# Reshaping a two-helix minibinder against a Mov34/MPN/PAD-1 protein

The surface that this binder covered ran from a helix, across a strand and its adjoining loop, to another helical stretch, mixing hydrophobic side chains with acidic ones. It belonged to a Mov34/MPN/PAD-1 family protein from the DPANN group, possibly one domain of it. The binder was a pair of helices, 63 residues in all.

Target sequence: MAWKIKHTVVHAILESAKHTYPDEFIALLGGNNKEQTITELVILPAIFGSEHAELRTDLLPFNANTVGSIHSHPGYSNRPSPEDLDTFAELGPIHLIVCEPFTEHNMAAYDQNGRKIQLQIVSEIQQK

Starting binder: SRERERERRARLIREYMAFLERLMADNERRAAGSPDDGRRATLEALIRNYQRNYDRLEALLAQ

Backbone model:
Amino acid sequence: MAWKIKHTVVHAILESAKHTYPDEFIALLGGNNKEQTITELVILPAIFGSEHAELRTDLLPFNANTVGSIHSHPGYSNRPSPEDLDTFAELGPIHLIVCEPFTEHNMAAYDQNGRKIQLQIVSEIQQK
Amino acid sequence: SRERERERRARLIREYMAFLERLMADNERRAAGSPDDGRRATLEALIRNYQRNYDRLEALLAQ
């Protein structure tokens, strides 16, 4: 079964990558691991120090809906670096990388071991 | 003390909430200045996404 992502989340990723360029955009992915769905972004507070790392640990219910990560590459490759692979192993089952030009075509999905996997963009995900 | 721990946690939650408020305000300005309906809708969806994160933190603060 392929992972599914809401098209609104894809558009949000692309807009955010364009806005932060030439810096990397980095966020976590919110969704449901059992359903293999991505339904929102969880933005990392880049302007907070080490105390925000503690806060994220203390927000376990918030983190419990986190399924993976997304980041942009300011460049033309959406392949994971060795550093990315270390991160993927820690942050969940699905990881997205988008490269220039920042379009849906240039977004790739990987599992926690850095193996490329399929991603299906959908208009709606019914959840209750 | 439990009181001091609760105060420290509340302070950290409020700092993260303030961060989200700044992101929402920035995206509101960008949406207001955007001539493209599609980009405007995307920025508004981002604001709603950040609002959900904010509301979850606010609920934690009330505990």
């Amino acid at each position: 079964m392929a992972w599914k992502i809401k098209h609104t989340v894809v558009h949000a990723i692309l807009e955010s990558a364009k806005h932060t360029y030439p810096d990397e955009f980095i966020a976590l992915l919110g969704g449901n691991n059992k359903e293999q769905t991505i339904t929102e972004l969880v933005i990392l507070p880049a302007i907070f120090g080490s105390e925000h790392a503690e806060l994220r640990t203390d927000l376990l219910p918030f983190n419990a809906n986190t399924v993976g990560s997304i980041h942009s590459h300011p460049g033309y490759s959406n392949r994971p670096s060795p550093e990315d692979l270390d991160t993927f192993a820690e942050l969940g089952p699905i990881h997205l990388i988008v490269c220039e030009p920042f379009t849906e075509h240039n977004m790739a999905a990987y599992d926690q071991n850095g193996r490329k996997i399929q991603l299906q963009i959908v208009s709606e995900i019914q959840q209750k | 003390s439990r009181e001091r721990e609760r105060e420290r946690r509340a302070r950290l939650i409020r700092e993260y909430m303030a961060f989200l408020e700044r992101l929402m305000a920035d995206n509101e300005r960008r949406a207001a200045g955007s001539p493209d309906d599609g980009r405007r809708a995307t920025l508004e969806a981002l604001i709603r996404n950040y609002q959900r994160n904010y509301d979850r933190l606010e609920a934690l603060l009330a505990q």

All structures and effects that follow were computed with a structural model, and although plausible, none was checked by experiment. Each mutant was made from the best design so far, the working design, and compared with it. Residues belong to the binder unless marked as the target's.

## 1. E15G, F19L and R22L

We began on the first helix. F19 lay against target I43, P45 and F48, E15 grazed target H52, and R22 had no lasting partner. Together, the replacements were expected to reduce affinity sharply. The mutant could not be placed reliably, perhaps because leucine covered less surface and glycine loosened the helix.

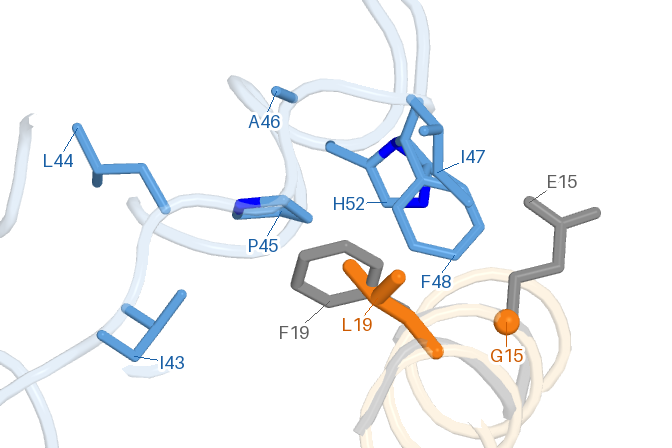
F19L and E15G are overlaid on the earlier pose near target I43, P45, F48 and H52, with old side chains gray, new ones orange and target residues blue. The close-ups each come from a single predicted structure, whose polar contacts are dashed; the description keeps to bonds found in a majority of the models.

## 2. F19W and E28R

Here the ring resting on target I43, P45 and F48 was enlarged, while E28, which made no steady contact, had its charge reversed. The predicted effect was negative. No trustworthy pose emerged, so neither the bulk nor the charge could be singled out.

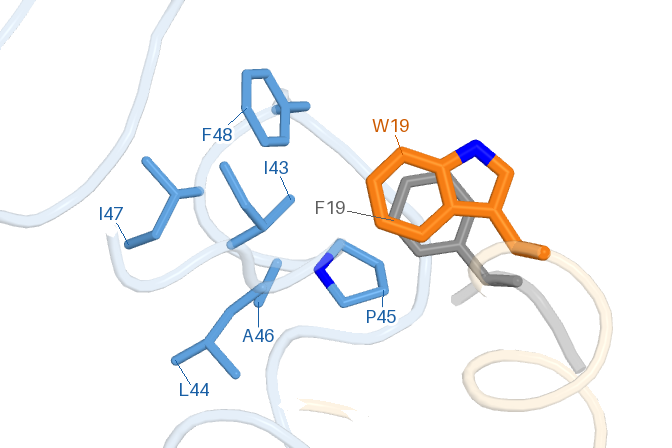
F19W is shown beside target I43, P45 and F48.

## 3. L12R, L43Y and R56M

L12 leaned on target E51 and L55, L43 touched target E15, and R56 formed a salt bridge with target E40. This mutant was predicted to be very harmful, and its position on the target became uncertain. Methionine could not keep the salt bridge, and the larger side chains may have fitted the leucine sites poorly.

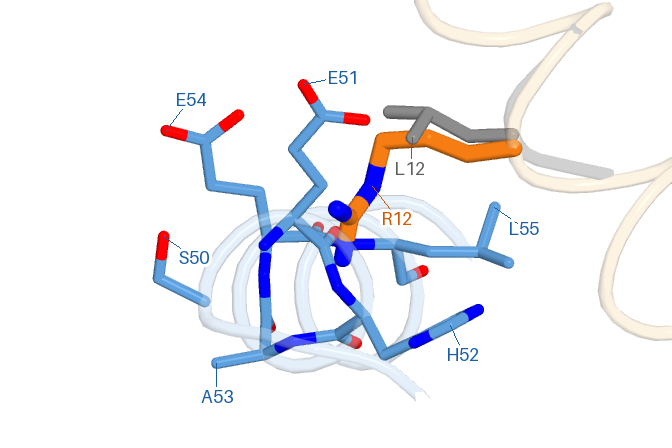
L12R is laid onto the earlier pose near target E51 and L55.

## 4. R9K and D26Y

R9 rested against target D58 and paired with its charge, whereas D26 only brushed target H19. A large loss of affinity was expected, and no dependable pose was found. Lysine kept the charge but offered less reach than arginine; that, or the bulk of tyrosine, might have been responsible.

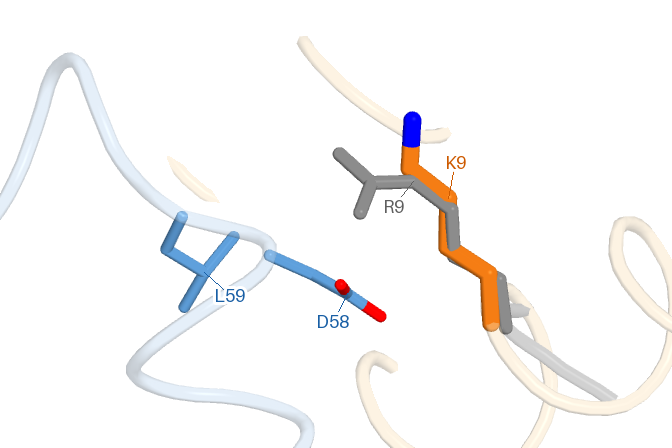
R9K is overlaid on the earlier pose beside target D58 and L59.

## 5. R30Y and R39N

Both arginines formed salt bridges with target E15, and R30 also lay against target H19. Replacing them had a strongly negative predicted effect. The model could not settle on a placement, plausibly because two neutral side chains left that glutamate without its charged partners.

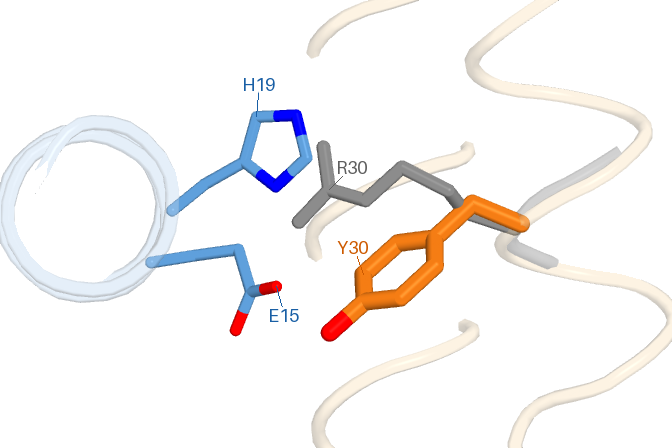
R30Y is superimposed on the earlier pose near target E15 and H19.

## 6. R30E and R56E

These replacements reversed the charges that paired with target E15 and E40, respectively. They were predicted to be severely harmful. The resulting pose was unreliable, but repulsion was a reasonable explanation, since acid would have faced acid at both sites.

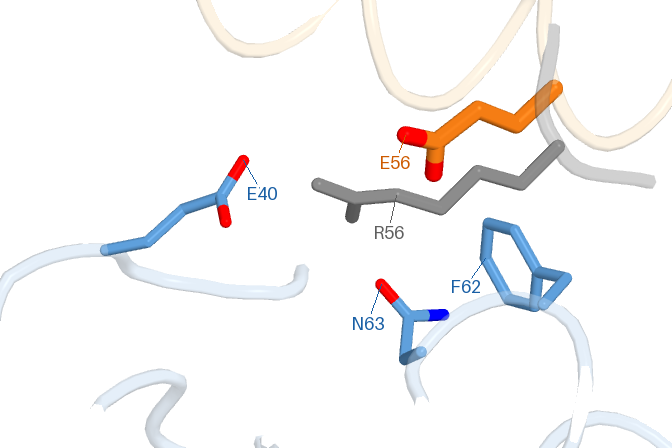
R56E is shown with target E40, F62 and N63.

## 7. L46F, R52V and L60V

Along the second helix, L46 sat on target A12, R52 paired with target E40, and L60 touched target L59. Affinity was expected to fall steeply, and the mutant had no convincing placement. Phenylalanine may have crowded the target's helix, while the valines gave up a charge and some reach.

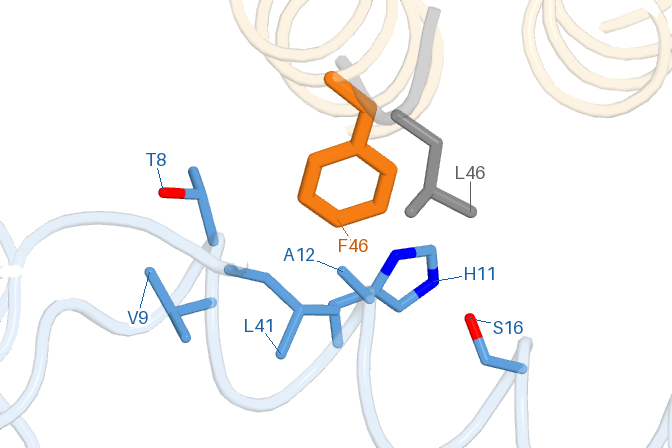
L46F is shown near target H11, A12, S16 and L41.

## 8. N27H and N53G

N27 had no regular contact, and N53 only skimmed target E40, L41, V42 and I43. The predicted effect was large and negative, with no secure pose. Such faint contacts hardly explained it, although glycine could have destabilized the second helix.

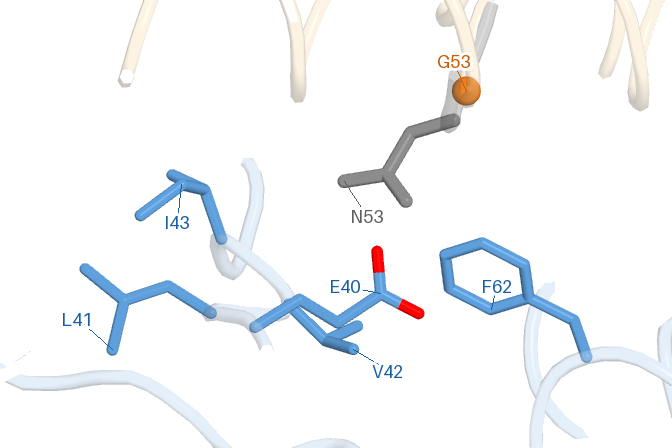
N53G is laid onto the earlier pose beside target E40, L41, V42 and I43.

## 9. F19W and N53Q

Tryptophan again replaced the ring on target I43, P45 and F48, while the asparagine skimming the target's strand grew by one carbon. The pair was expected to enhance affinity greatly, and this mutant became the working design.

W19 covered target I43, L44 and P45. Q53 packed against target V42 and I43 and hydrogen-bonded to the I43 backbone, apparently reaching what asparagine could not. Since F19W had fared worse alongside E28R, glutamine looked important, but it was never tested alone.

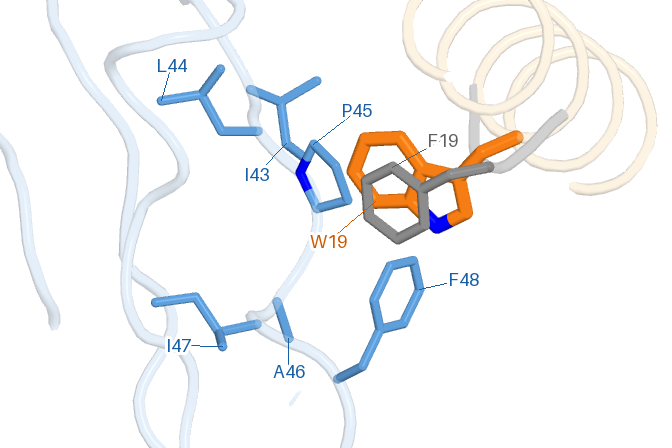
F19W is shown against target I43, L44 and P45.

## 10. Y16W, L43Y and R52S

Y16 hydrogen-bonded to the backbone of target I43 and nestled against target L44, P45 and L59. L43 touched target E15, and R52 paired with target E40. The combination was predicted to be highly harmful. No credible pose remained, perhaps reflecting the loss of both the tyrosine hydroxyl and a salt bridge.

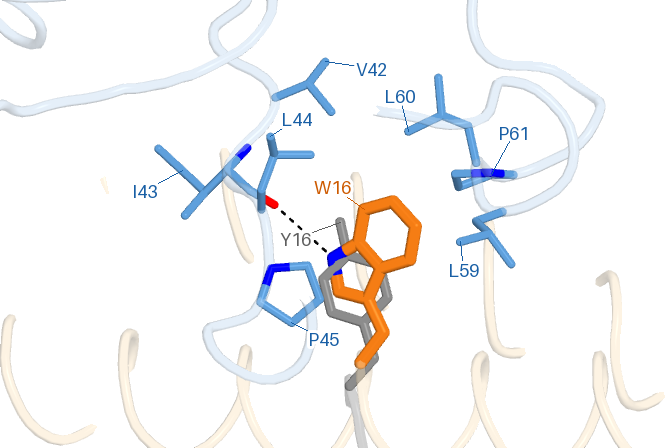
Y16W is shown among target I43, L44, P45 and L59.

## 11. Y16R, W19F and Q53A

All three original residues met target I43: Y16 and Q53 bonded to its backbone, and W19 covered it along with target L44 and P45. This mutant was expected to reduce affinity drastically, and it could not be positioned with confidence. It probably weakened both the hydrogen bonding and the hydrophobic cover on one short stretch.

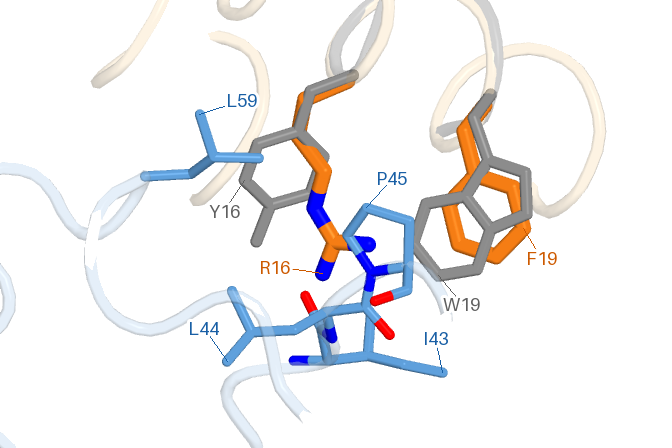
Y16R and W19F are overlaid on the earlier pose near target I43, L44, P45 and L59.

## 12. Y16F, L46N and R56K

Y16 lost the hydroxyl it offered to the backbone of target I43. Also replaced were L46, on target A12, and R56, paired with target E40. The predicted effect was strongly negative.

F16 still packed on target L44, P45 and L59, and added L55, but made no hydrogen bond. N46 scarcely reached target A12, K56 left the salt bridge for target F62, and N49 stopped packing on target L41. A new hydrogen bond from D26 to target H19 apparently could not offset these losses.

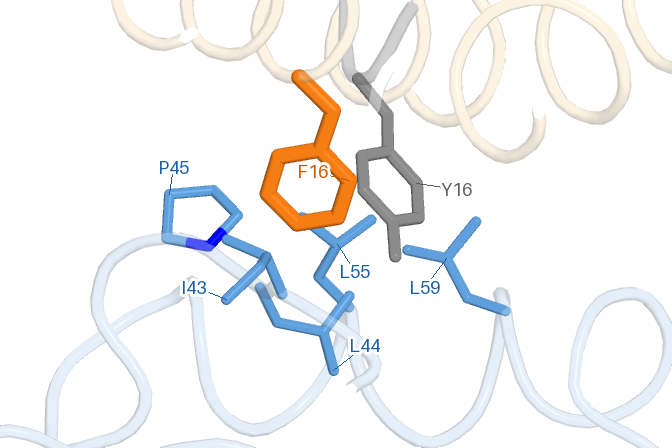
Y16F is shown with target I43, L44, P45, L55 and L59.

## 13. L23Q, E28R and E44R

L23 rested on target I43, while neither glutamate had a steady partner. The three replacements were predicted to be helpful and were carried into the working design.

Q23 still lay against target I43, and Y16 and L20 now packed there too. Neither arginine made a lasting contact. Closer packing or a more positive binder near the target's acids might have helped, but no single replacement could take the credit.

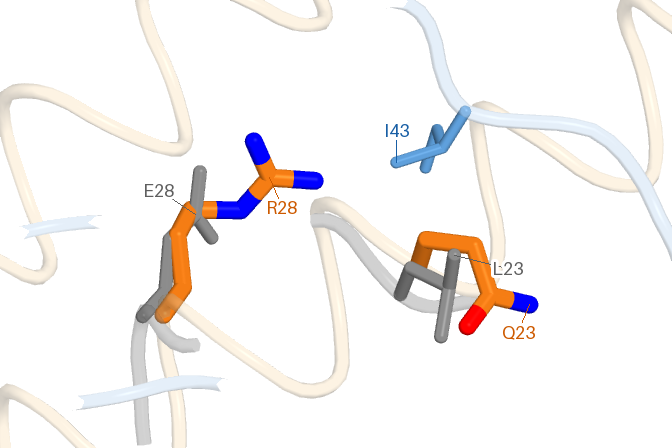
L23Q and E28R are shown with target I43.

## 14. Y16W, T42L and Q53N

Y16 now hydrogen-bonded to target N63 as well as the backbone of target I43, which Q53 also held. T42 touched target H11 and E15. A major drop in affinity was expected, and the pose became doubtful. Tryptophan's different geometry and asparagine's shorter reach may have broken both backbone bonds.

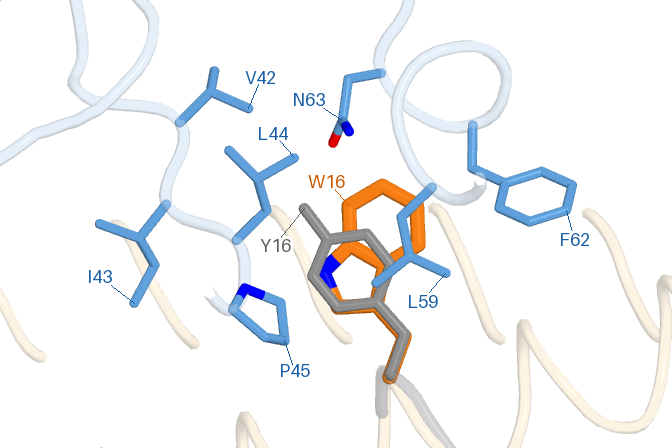
Y16W is superimposed on the earlier pose near target I43, L44, P45 and N63.

## 15. Y16V, L46I and Q53M

Nonpolar side chains replaced Y16 and Q53, the two partners of the backbone at target I43, and isoleucine replaced L46 on target A12. The mutant was predicted to be very harmful, with no reliable placement. Neither valine nor methionine could donate a hydrogen bond, which likely mattered.

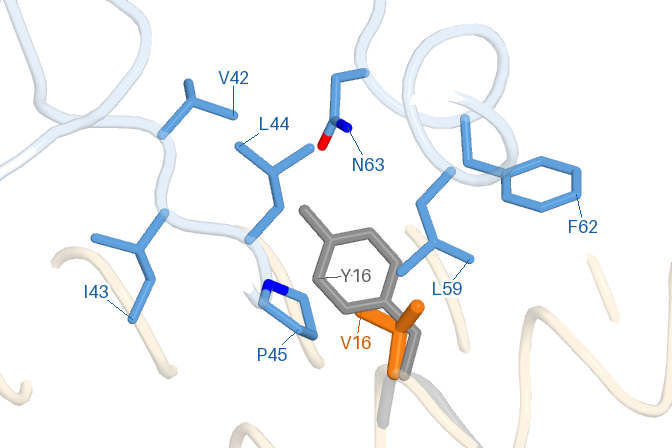
Y16V is laid onto the earlier pose near target I43, P45, L59 and N63.

## 16. I47V and Y50I

Both side chains shrank: Y50 had packed on target I43, while I47 had no consistent contact. The predicted effect was positive, and the working design took on both replacements.

I50 kept the contact with target I43, and V47 stayed clear of the target. Y16 no longer packed on target I43, though its hydrogen bond survived, and T42 lost touch with target E15. These contacts did not explain the gain, but they suggested that position 50 needed no ring.

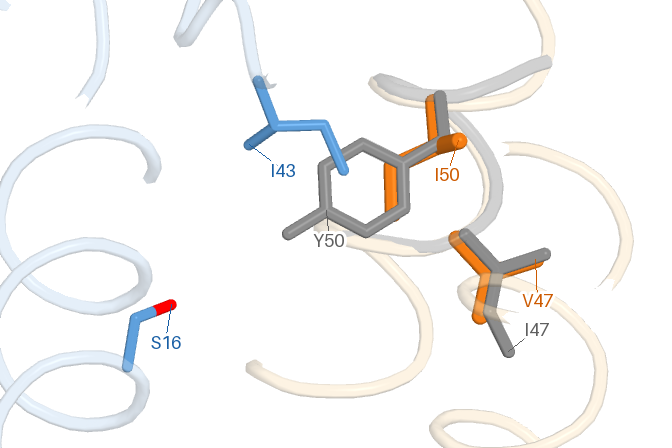
Y50I and I47V are shown with target S16 and I43.

## 17. Y16L and R39N

Y16 bonded to target N63 and the I43 backbone while packing on target L44, P45 and L59; R39 paired with target E15. The replacements were expected to reduce affinity substantially. The model found no firm pose, possibly because polar links vanished at two distant parts of the interface.

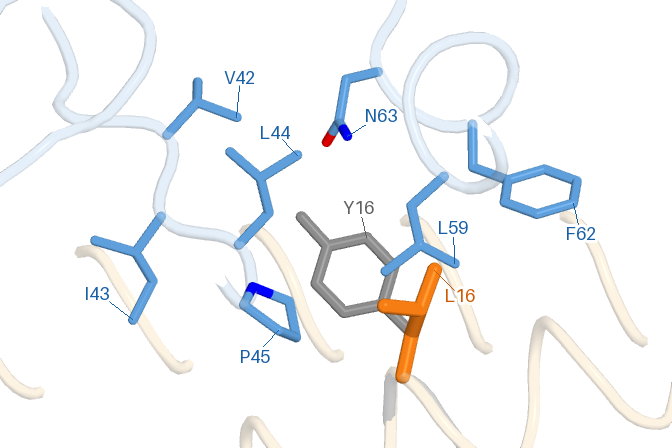
Y16L is overlaid on the earlier pose near target I43, P45, L59 and N63.

## 18. R9Y, L43R and N49W

R9 by now rested on target F62, L43 touched target E15, and N49 lay against target L41 and bonded to its backbone. The predicted effect was heavily negative, and the placement was again uncertain. Tryptophan may have been too bulky beside the strand, though the other replacements could also have contributed.

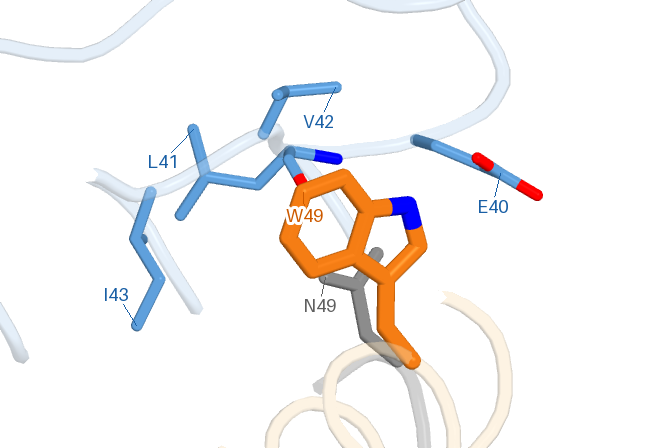
N49W is superimposed on the earlier pose beside target E40, L41, V42 and I43.

## 19. Y16M, L20M and Q53N

This mutant altered three neighbors of target I43: L20 packed on it, and Y16 and Q53 bonded to its backbone. It was predicted to be severely harmful.

The binder shifted. M16 touched target L44, P45, I47 and L55, M20 moved to target L44, and N53 kept only target V42. R9, L12 and I13 all left target F62. Salt bridges formed from R8 to target E54 and from R9 to target D58, but E5 came close to the like charge of target E54. Losing both bonds to the backbone may have let the binder slide.

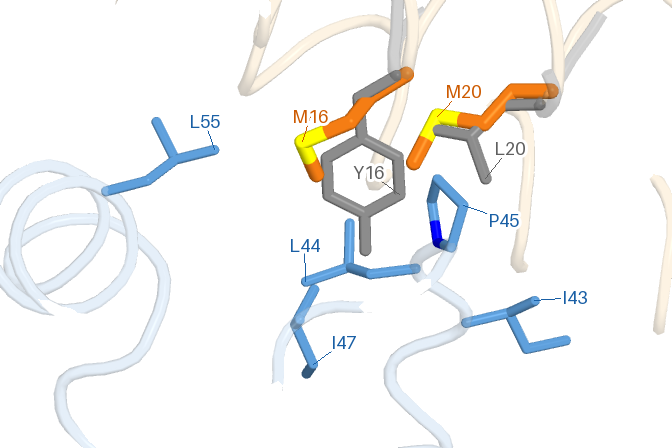
Y16M and L20M are shown near target L44, P45, I47 and L55, with the old binder laid onto the new pose.

## What the predictions favored

The best design was mutant 16, carrying F19W, L23Q, E28R, E44R, I47V, Y50I and N53Q. It was expected to enhance affinity greatly over the start, and its interface was modelled with confidence.

Final binder: SRERERERRARLIREYMAWLERQMADNRRRAAGSPDDGRRATLRALVRNIQRQYDRLEALLAQ

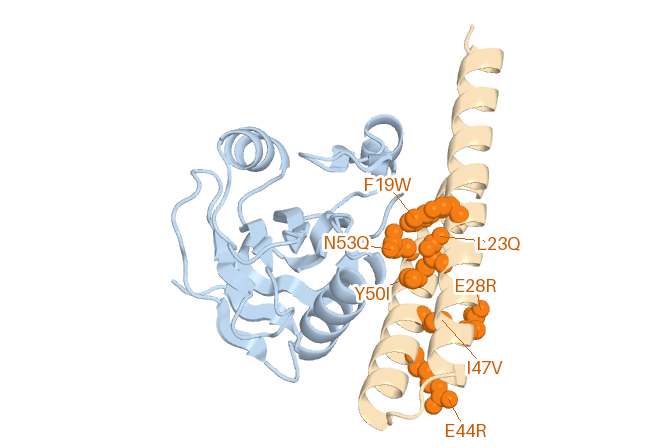
The whole final complex has the target in pale blue, the binder in pale orange and the side chains that differ from the start as orange spheres.

Above all, the predictions favored hydrogen bonds to the target's backbone: Y16 and Q53 to target I43, and N49 to target L41. Every mutant that replaced Y16 or Q53 fared far worse, although each carried other changes too. Around these bonds, the target's hydrophobic side chains were covered, with W19 over target I43, L44 and P45, and L20, Q23 and I50 against target I43. R9, L12, I13 and L60 gathered around target F62.

The acidic flanks favored arginine, with R30 and R39 at target E15, and R52 and R56 at target E40. Binder E15 added a salt bridge to target R56. The predictions argued against neutralizing or reversing those four arginines, putting glycine in the helices, or adding bulk at positions 43, 46 and 49. Above all, they favored keeping the tyrosine at 16 and a polar side chain at 53 long enough to reach the target's backbone.